# A nanobody against the strand face of CcmA

The binder covered a patch of strands and adjoining loops on CcmA from Dethiobacter alkaliphilus, where methionine, valine and glycine residues lay beside glutamate and glutamine. All structures and binding outcomes here were computed, and none was tested experimentally.

Target sequence, possibly one domain of the protein: MKRKKVIKEDKILTVIGKETMIAGTLKGNSPVRIDGGVEGEVHIDSDIIIGEGAVIQANVKGHNIQVAGRVVGNIEASGKLEMLTTGVVEGDVSVHTLHVADGAMLTGNCSMQRAPERKEVQKKANT

Starting nanobody: QVQLQESGGGLVQAGGSLRLSCAASGNINKPLTIGWYRQAPGKEREFVAAIFGLGPTFYADSVKGRFTISRDNAKNTVYLQMNSLKPEDTAVYYCASIRDGYWGQGTQVTVSS

Backbone model:
Amino acid sequence: MKRKKVIKEDKILTVIGKETMIAGTLKGNSPVRIDGGVEGEVHIDSDIIIGEGAVIQANVKGHNIQVAGRVVGNIEASGKLEMLTTGVVEGDVSVHTLHVADGAMLTGNCSMQRAPERKEVQKKANT
Amino acid sequence: QVQLQESGGGLVQAGGSLRLSCAASGNINKPLTIGWYRQAPGKEREFVAAIFGLGPTFYADSVKGRFTISRDNAKNTVYLQMNSLKPEDTAVYYCASIRDGYWGQGTQVTVSS
Repeated sequence: MKRKKVIKEDKILTVIGKETMIAGTLKGNSPVRIDGGVEGEVHIDSDIIIGEGAVIQANVKGHNIQVAGRVVGNIEASGKLEMLTTGVVEGDVSVHTLHVADGAMLTGNCSMQRAPERKEVQKKANT
Repeated sequence: QVQLQESGGGLVQAGGSLRLSCAASGNINKPLTIGWYRQAPGKEREFVAAIFGLGPTFYADSVKGRFTISRDNAKNTVYLQMNSLKPEDTAVYYCASIRDGYWGQGTQVTVSS
């Protein structure tokens, strides 16, 4: 658990530190780590890490989203939502892939989107 | 358009307890996200705890397990229950509406050895 860092520090361009409270819209297109409190909206066209102590009251939209903290609101991941052991989500989630670690808590509806049809299906039709 | 008023500060011995109140008045249509902050003489104002409009709470590491933030929506009042007080908790405590930037005038908490 102490080795839960999945993104190297040099890839994260934005860090919301512990004990920082934000009310508003966090929008961007680069990986972000949130360790503080956020109320409003989080819309990152990239990866989002929600740290163990973080508390988010917002809708969260991103590509791959890792949750070790608490989210009250809906989550839309265009890729994977990964809830770590300490993660808590209260709201609906819409994802392509969902991973929920032992101990995590998800309360709400989950909708999972299937991957688009592959090129191999097209090639078979030509045969 | 929103006014915040703190109360409940005072002098208490180390190990004691106090409950602070933050009463909100004005144009309040929904529960506010309220934060408590404190400032000791010669120090920066620091975050203590917050309660979000929908109820989630958030605490500074230095107060976890000792302080509890809560809300009474009928009274538009947020409380900070402070237990196991230490001399380093001595400060002026302010409540603030996080989104709109409204601040109360502060209430003094003094914890003696």

Numbering runs sequentially along each chain, not by an antibody scheme. Every swap was made in the nanobody, and each mutant was compared with the baseline, the best design up to that point.

## CDR2 and the middle of the patch

The CDR2 swaps F52V and L54M were predicted to diminish binding sharply. F52 had rested against target M21, G37, V38, E39, V55 and Q57, while the L54 backbone hydrogen-bonded to Q57. The mutant had no reliable placement, perhaps because valine covers much less surface than a ring.

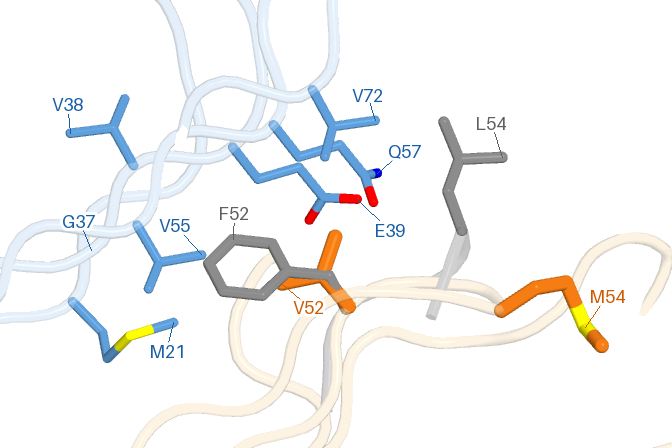
F52V and L54M laid onto the earlier pose near target M21, E39 and Q57, with old side chains gray, new ones orange and target residues blue. In every panel, a dashed line is a polar contact in that particular model; a bond that most other predictions lack is treated as absent in the text.

With F52Y and G53R, the modelled interface deteriorated severely. Binder G53 had only grazed target E39 and Q57. Arginine offered a charge complementary to E39 but also considerable bulk, and no dependable complex emerged.

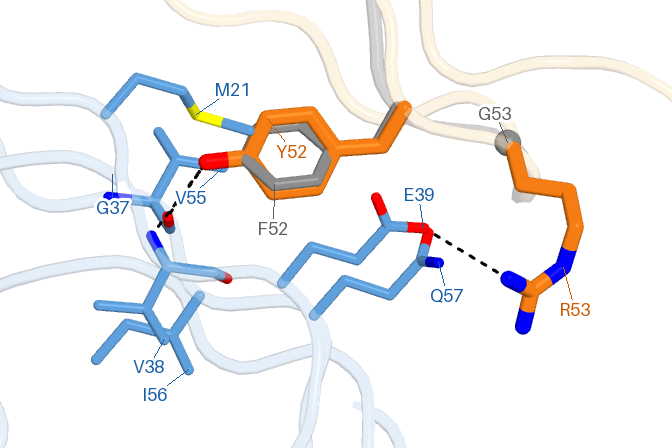
F52Y and G53R beside target M21, E39 and Q57.

F52Y alone was also predicted to diminish binding greatly. A single added hydroxyl left the docking uncertain, suggesting that the ring's site over target G37 and V38 had little room for a polar extension.

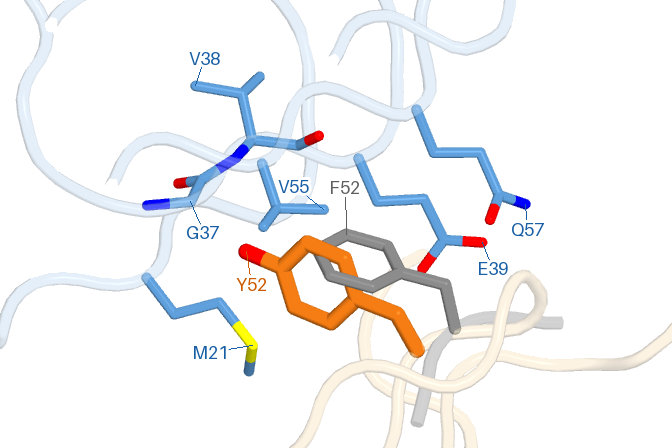
F52Y among target M21, G37, V38 and V55.

Pairing G53H with F58V, also in CDR2, made the modelled interface deteriorate badly. F58 had covered target M21, G36 and V55. Shrinking it could have opened a gap, or histidine could have crowded position 53, but the unresolved pose distinguished neither.

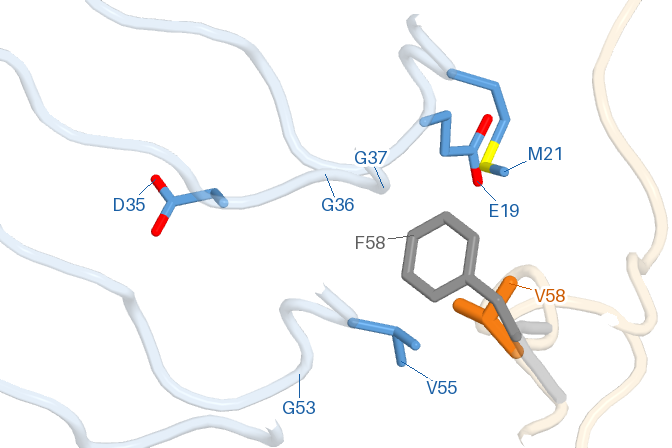
F58V near target M21, G36 and V55.

## Positions 33 and 58 and the neighbouring loops

F58L with the CDR3 swap R99I was predicted to diminish binding. Leucine kept target V55, which binder P56 now also touched, but lost M21 and G36. I99 retained arginine's contact with target A23 and brought a nonpolar group against acidic E39. Either swap could have been responsible.

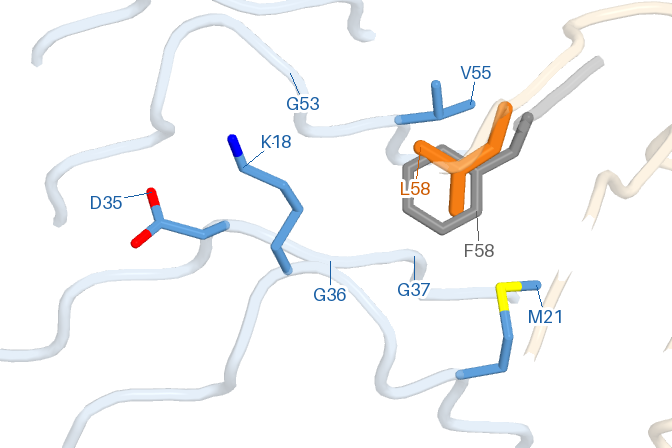
F58L near target M21, G36 and V55.

The modelled interface deteriorated steeply under T33N, in CDR1, and F58R. T33 had hydrogen-bonded to target E39, and F58 had supplied a flat nonpolar surface. Neither replacement could be assessed, since the binder's position became uncertain.

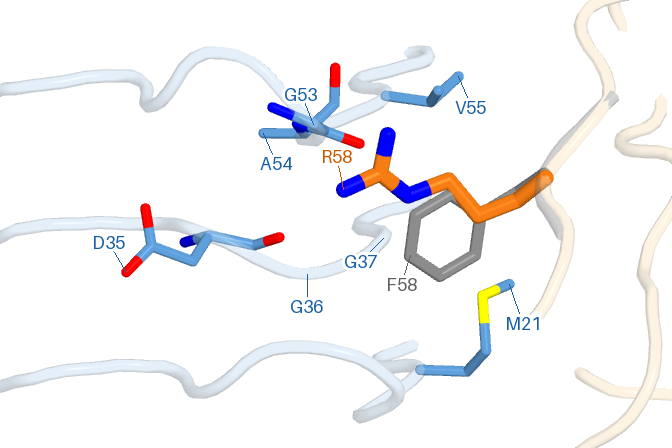
F58R laid onto the earlier pose near target M21, G36 and V55.

G53S with the CDR3 swap D100N was predicted to boost binding, and this mutant became the baseline. Serine formed hydrogen bonds to target E39 and Q57, which glycine had merely brushed. Position 100 had no consistent contact before or after, so the small hydroxyl side chain was the likelier cause, though it was not tested alone.

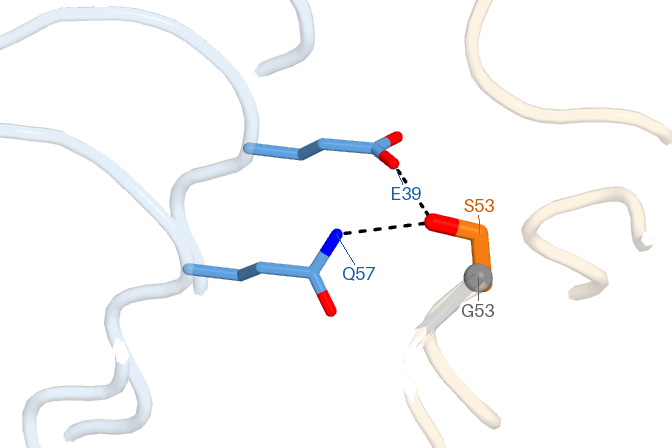
G53S beside target E39 and Q57.

L54I and I98W together were predicted to diminish binding heavily. I98, in CDR3, had lain against target M21 and A23, and L54 against Q57. Tryptophan's bulk or isoleucine's branching near the backbone may have disturbed the fit, and no trustworthy pose remained.

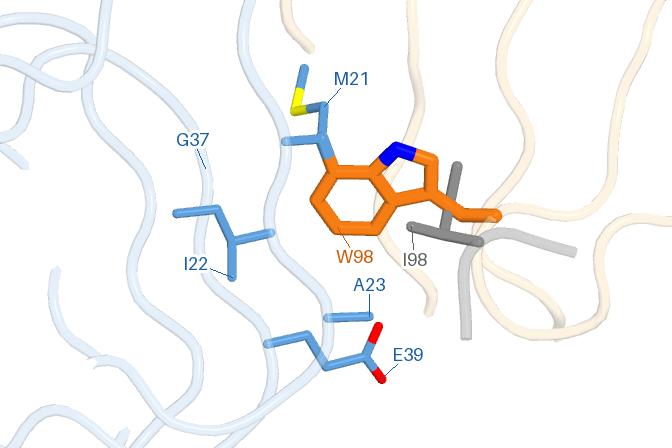
I98W near target M21, I22 and A23.

With T33Y and F58L, the modelled interface improved, and both swaps were carried forward. Y33 gave up threonine's hydrogen bond to target E39 for one to the I22 backbone, and lay along I22, A23 and E39. L58 kept target M21 and V55 but lost G36 and G37.

Elsewhere, binder R99 gained a salt bridge to E39 and S53 a backbone hydrogen bond to it, while A50 and F52 lost touch with M21. Tyrosine's longer reach plausibly drove the gain, although the pairing left that unproven.

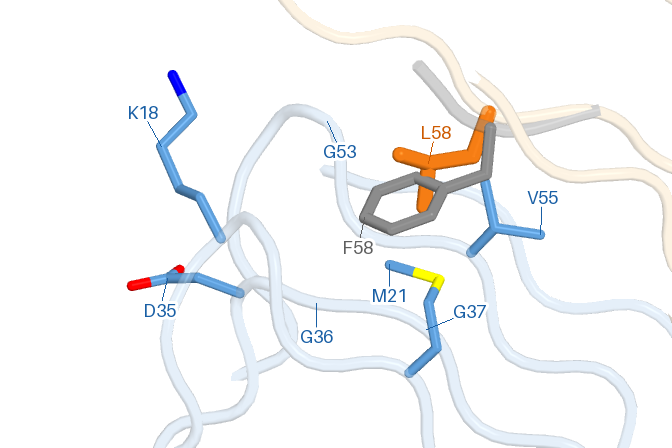
F58L beside target M21, G36, G37 and V55.

## The target's Q57 and E39

L54Y was predicted to diminish binding. Tyrosine preserved both the backbone hydrogen bond and the contact with target Q57. However, binder S53 lost its hydrogen bond to Q57, and P56 gained contact with Q57 while losing target R70. The larger ring may have nudged the loop.

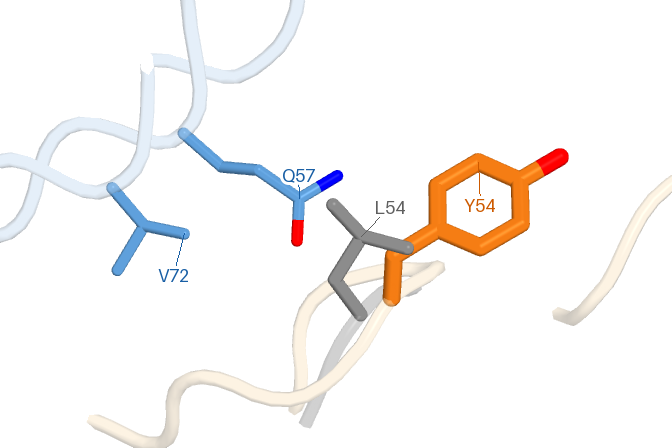
L54Y beside target Q57 and V72.

Under Y33K and S53D, the modelled interface deteriorated drastically, leaving no credible docking. Lysine removed the ring that had reached target I22. Aspartate put a negative charge where serine had bonded to target E39, making repulsion a possible contributor.

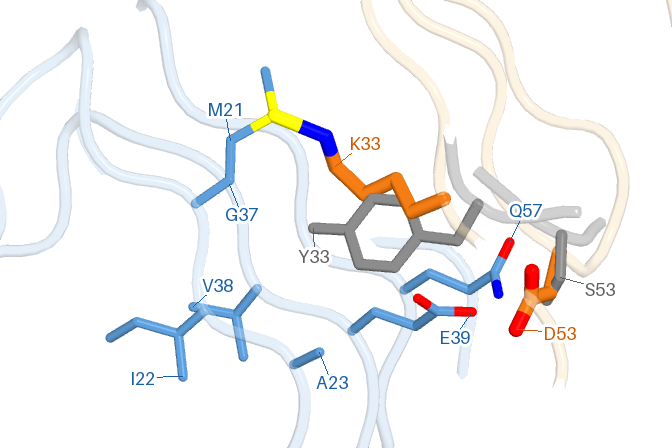
Y33K and S53D near target I22, E39 and Q57.

## The loop edge and the outer strands

The single swap L58K was predicted to boost binding and entered the baseline. Lysine kept leucine's contacts with target M21 and V55, added G36, and hydrogen-bonded to the backbones of target K18 and G53. Its hydrocarbon stem apparently served as leucine had, while its amine reached carbonyls in the loops.

Binder Y33 and A50 also gained contact with M21, and framework F47 formed a backbone hydrogen bond to target E19, though P56 lost R70.

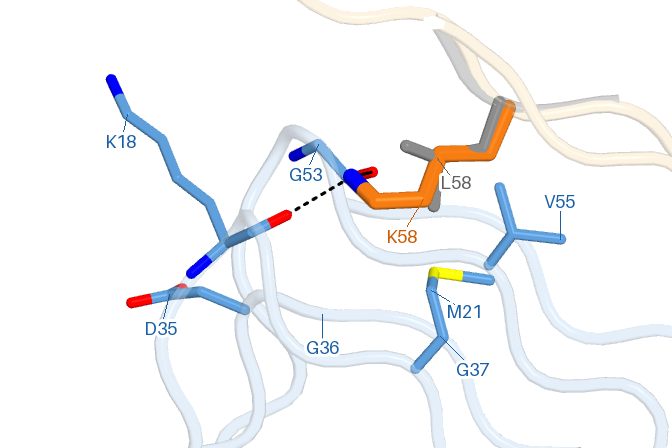
L58K among target K18, M21, G36, G53 and V55.

Y33F with the CDR2 swap P56R made the modelled interface deteriorate greatly. Phenylalanine kept target M21, A23 and E39 but, lacking a hydroxyl, lost the bond to I22. R56 retained proline's contact with target V72 while bringing a positive charge close to target R70. Binder F52 also lost V38, and S53 its bond to Q57. Both swaps had plausible costs.

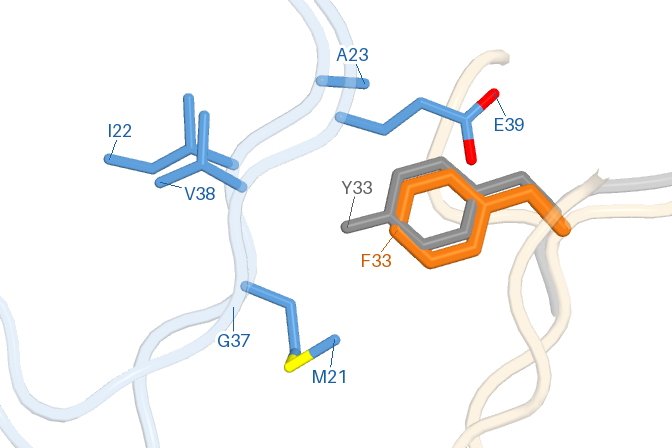
Y33F beside target M21, I22, A23 and E39.

P56N plus R99K was predicted to diminish binding. N56 still touched target V72 and added a hydrogen bond to Q57. K99, although positive, lost the salt bridge to target E39 and lay against A23. That loss, or the loss of proline's rigidity, may have outweighed the new bond.

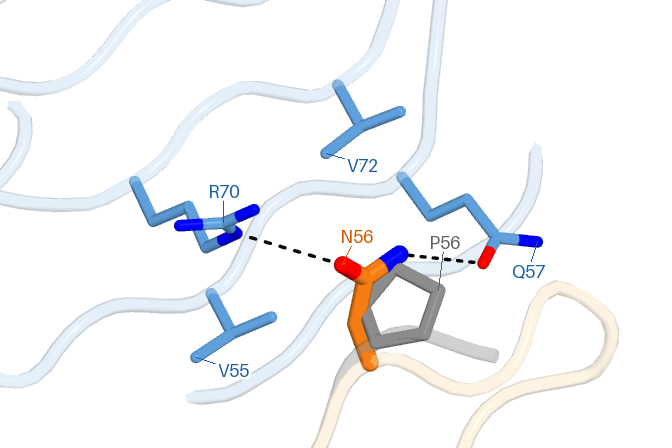
P56N near target Q57, R70 and V72.

## Ring positions and their surroundings

The modelled interface deteriorated sharply with Y33A and the CDR2 swap G55Y. Alanine could not span target M21, I22, A23 and E39 as tyrosine had. Binder G55 had only skimmed target Q57 and may have mattered for loop shape. The mutant found no convincing position.

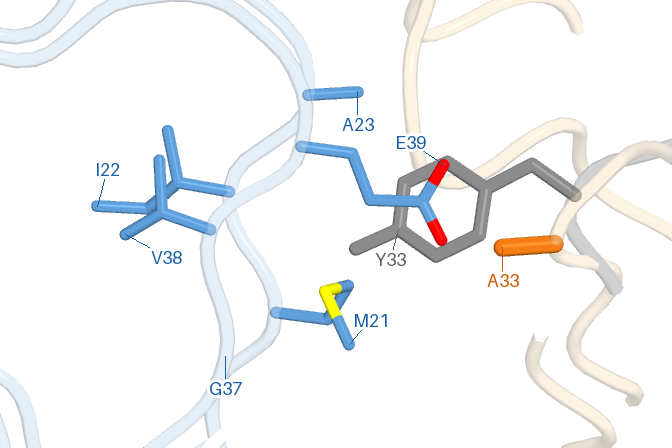
Y33A near target M21, I22, A23 and E39.

F52W with T57A, both in CDR2, was predicted to diminish binding severely, and the docking was again unresolved. T57 had made only faint contact with target V55 and R70. Suspicion therefore fell on the larger ring, given the earlier sensitivity of position 52.

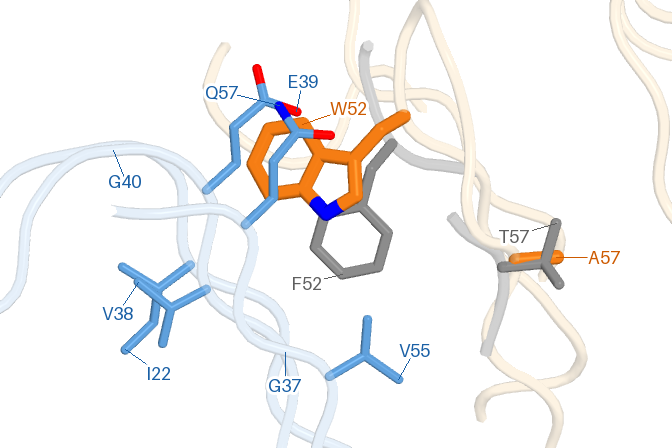
F52W and T57A laid onto the earlier pose near target G37, E39, V55 and Q57.

After S53N and I98S, the modelled interface deteriorated by a wide margin. Asparagine may have fitted poorly where serine bridged target E39 and Q57, while S98 removed nonpolar bulk from target M21. Without a reliable pose, the effects could not be separated.

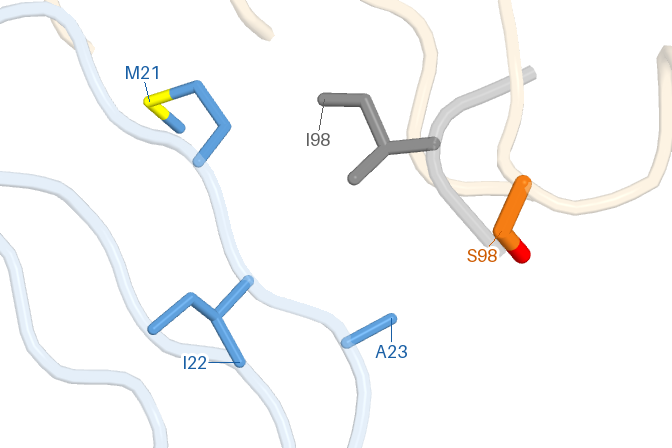
I98S laid onto the earlier pose near target M21, I22 and A23.

## What this surface wants

The best design overall carried T33Y, G53S, F58K and D100N. Its modelled interface was confidently placed and greatly improved over the start.

Final nanobody: QVQLQESGGGLVQAGGSLRLSCAASGNINKPLYIGWYRQAPGKEREFVAAIFSLGPTKYADSVKGRFTISRDNAKNTVYLQMNSLKPEDTAVYYCASIRNGYWGQGTQVTVSS

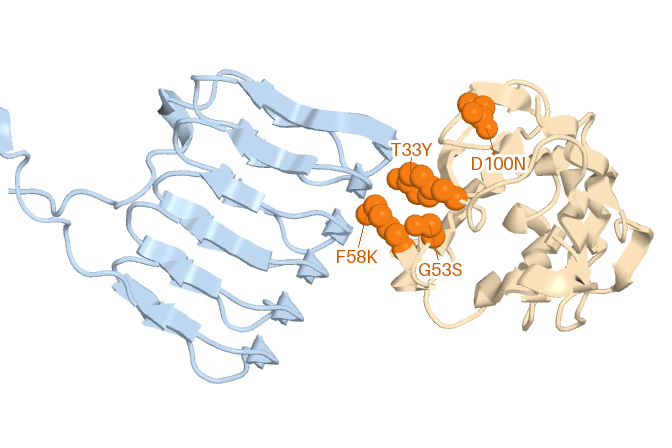
The final complex, with the target pale blue, the binder pale orange and side chains that differ from the start as orange spheres.

The predictions favored phenylalanine at binder position 52, at the centre of the patch, where even an extra hydroxyl was rejected. They favored nonpolar cover for target M21, shared with F47, A50 and I98. Lysine suited position 58, combining a greasy stem with a tip that bonded to target backbone. With less direct evidence, they favored tyrosine at 33 to reach the I22 backbone and a small hydroxyl at 53 to bridge E39 and Q57.

The favored design also kept L54 against target Q57, P56 against V72, and salt bridges from binder R99 to target E39 and binder D61 to target K18.

The clearest changes to avoid were tyrosine at 52 or 54. Paired swaps more tentatively argued against resizing 52 or 98, enlarging 53 beyond serine, replacing R99, and placing negative charge beside target E39 or positive charge beside target R70.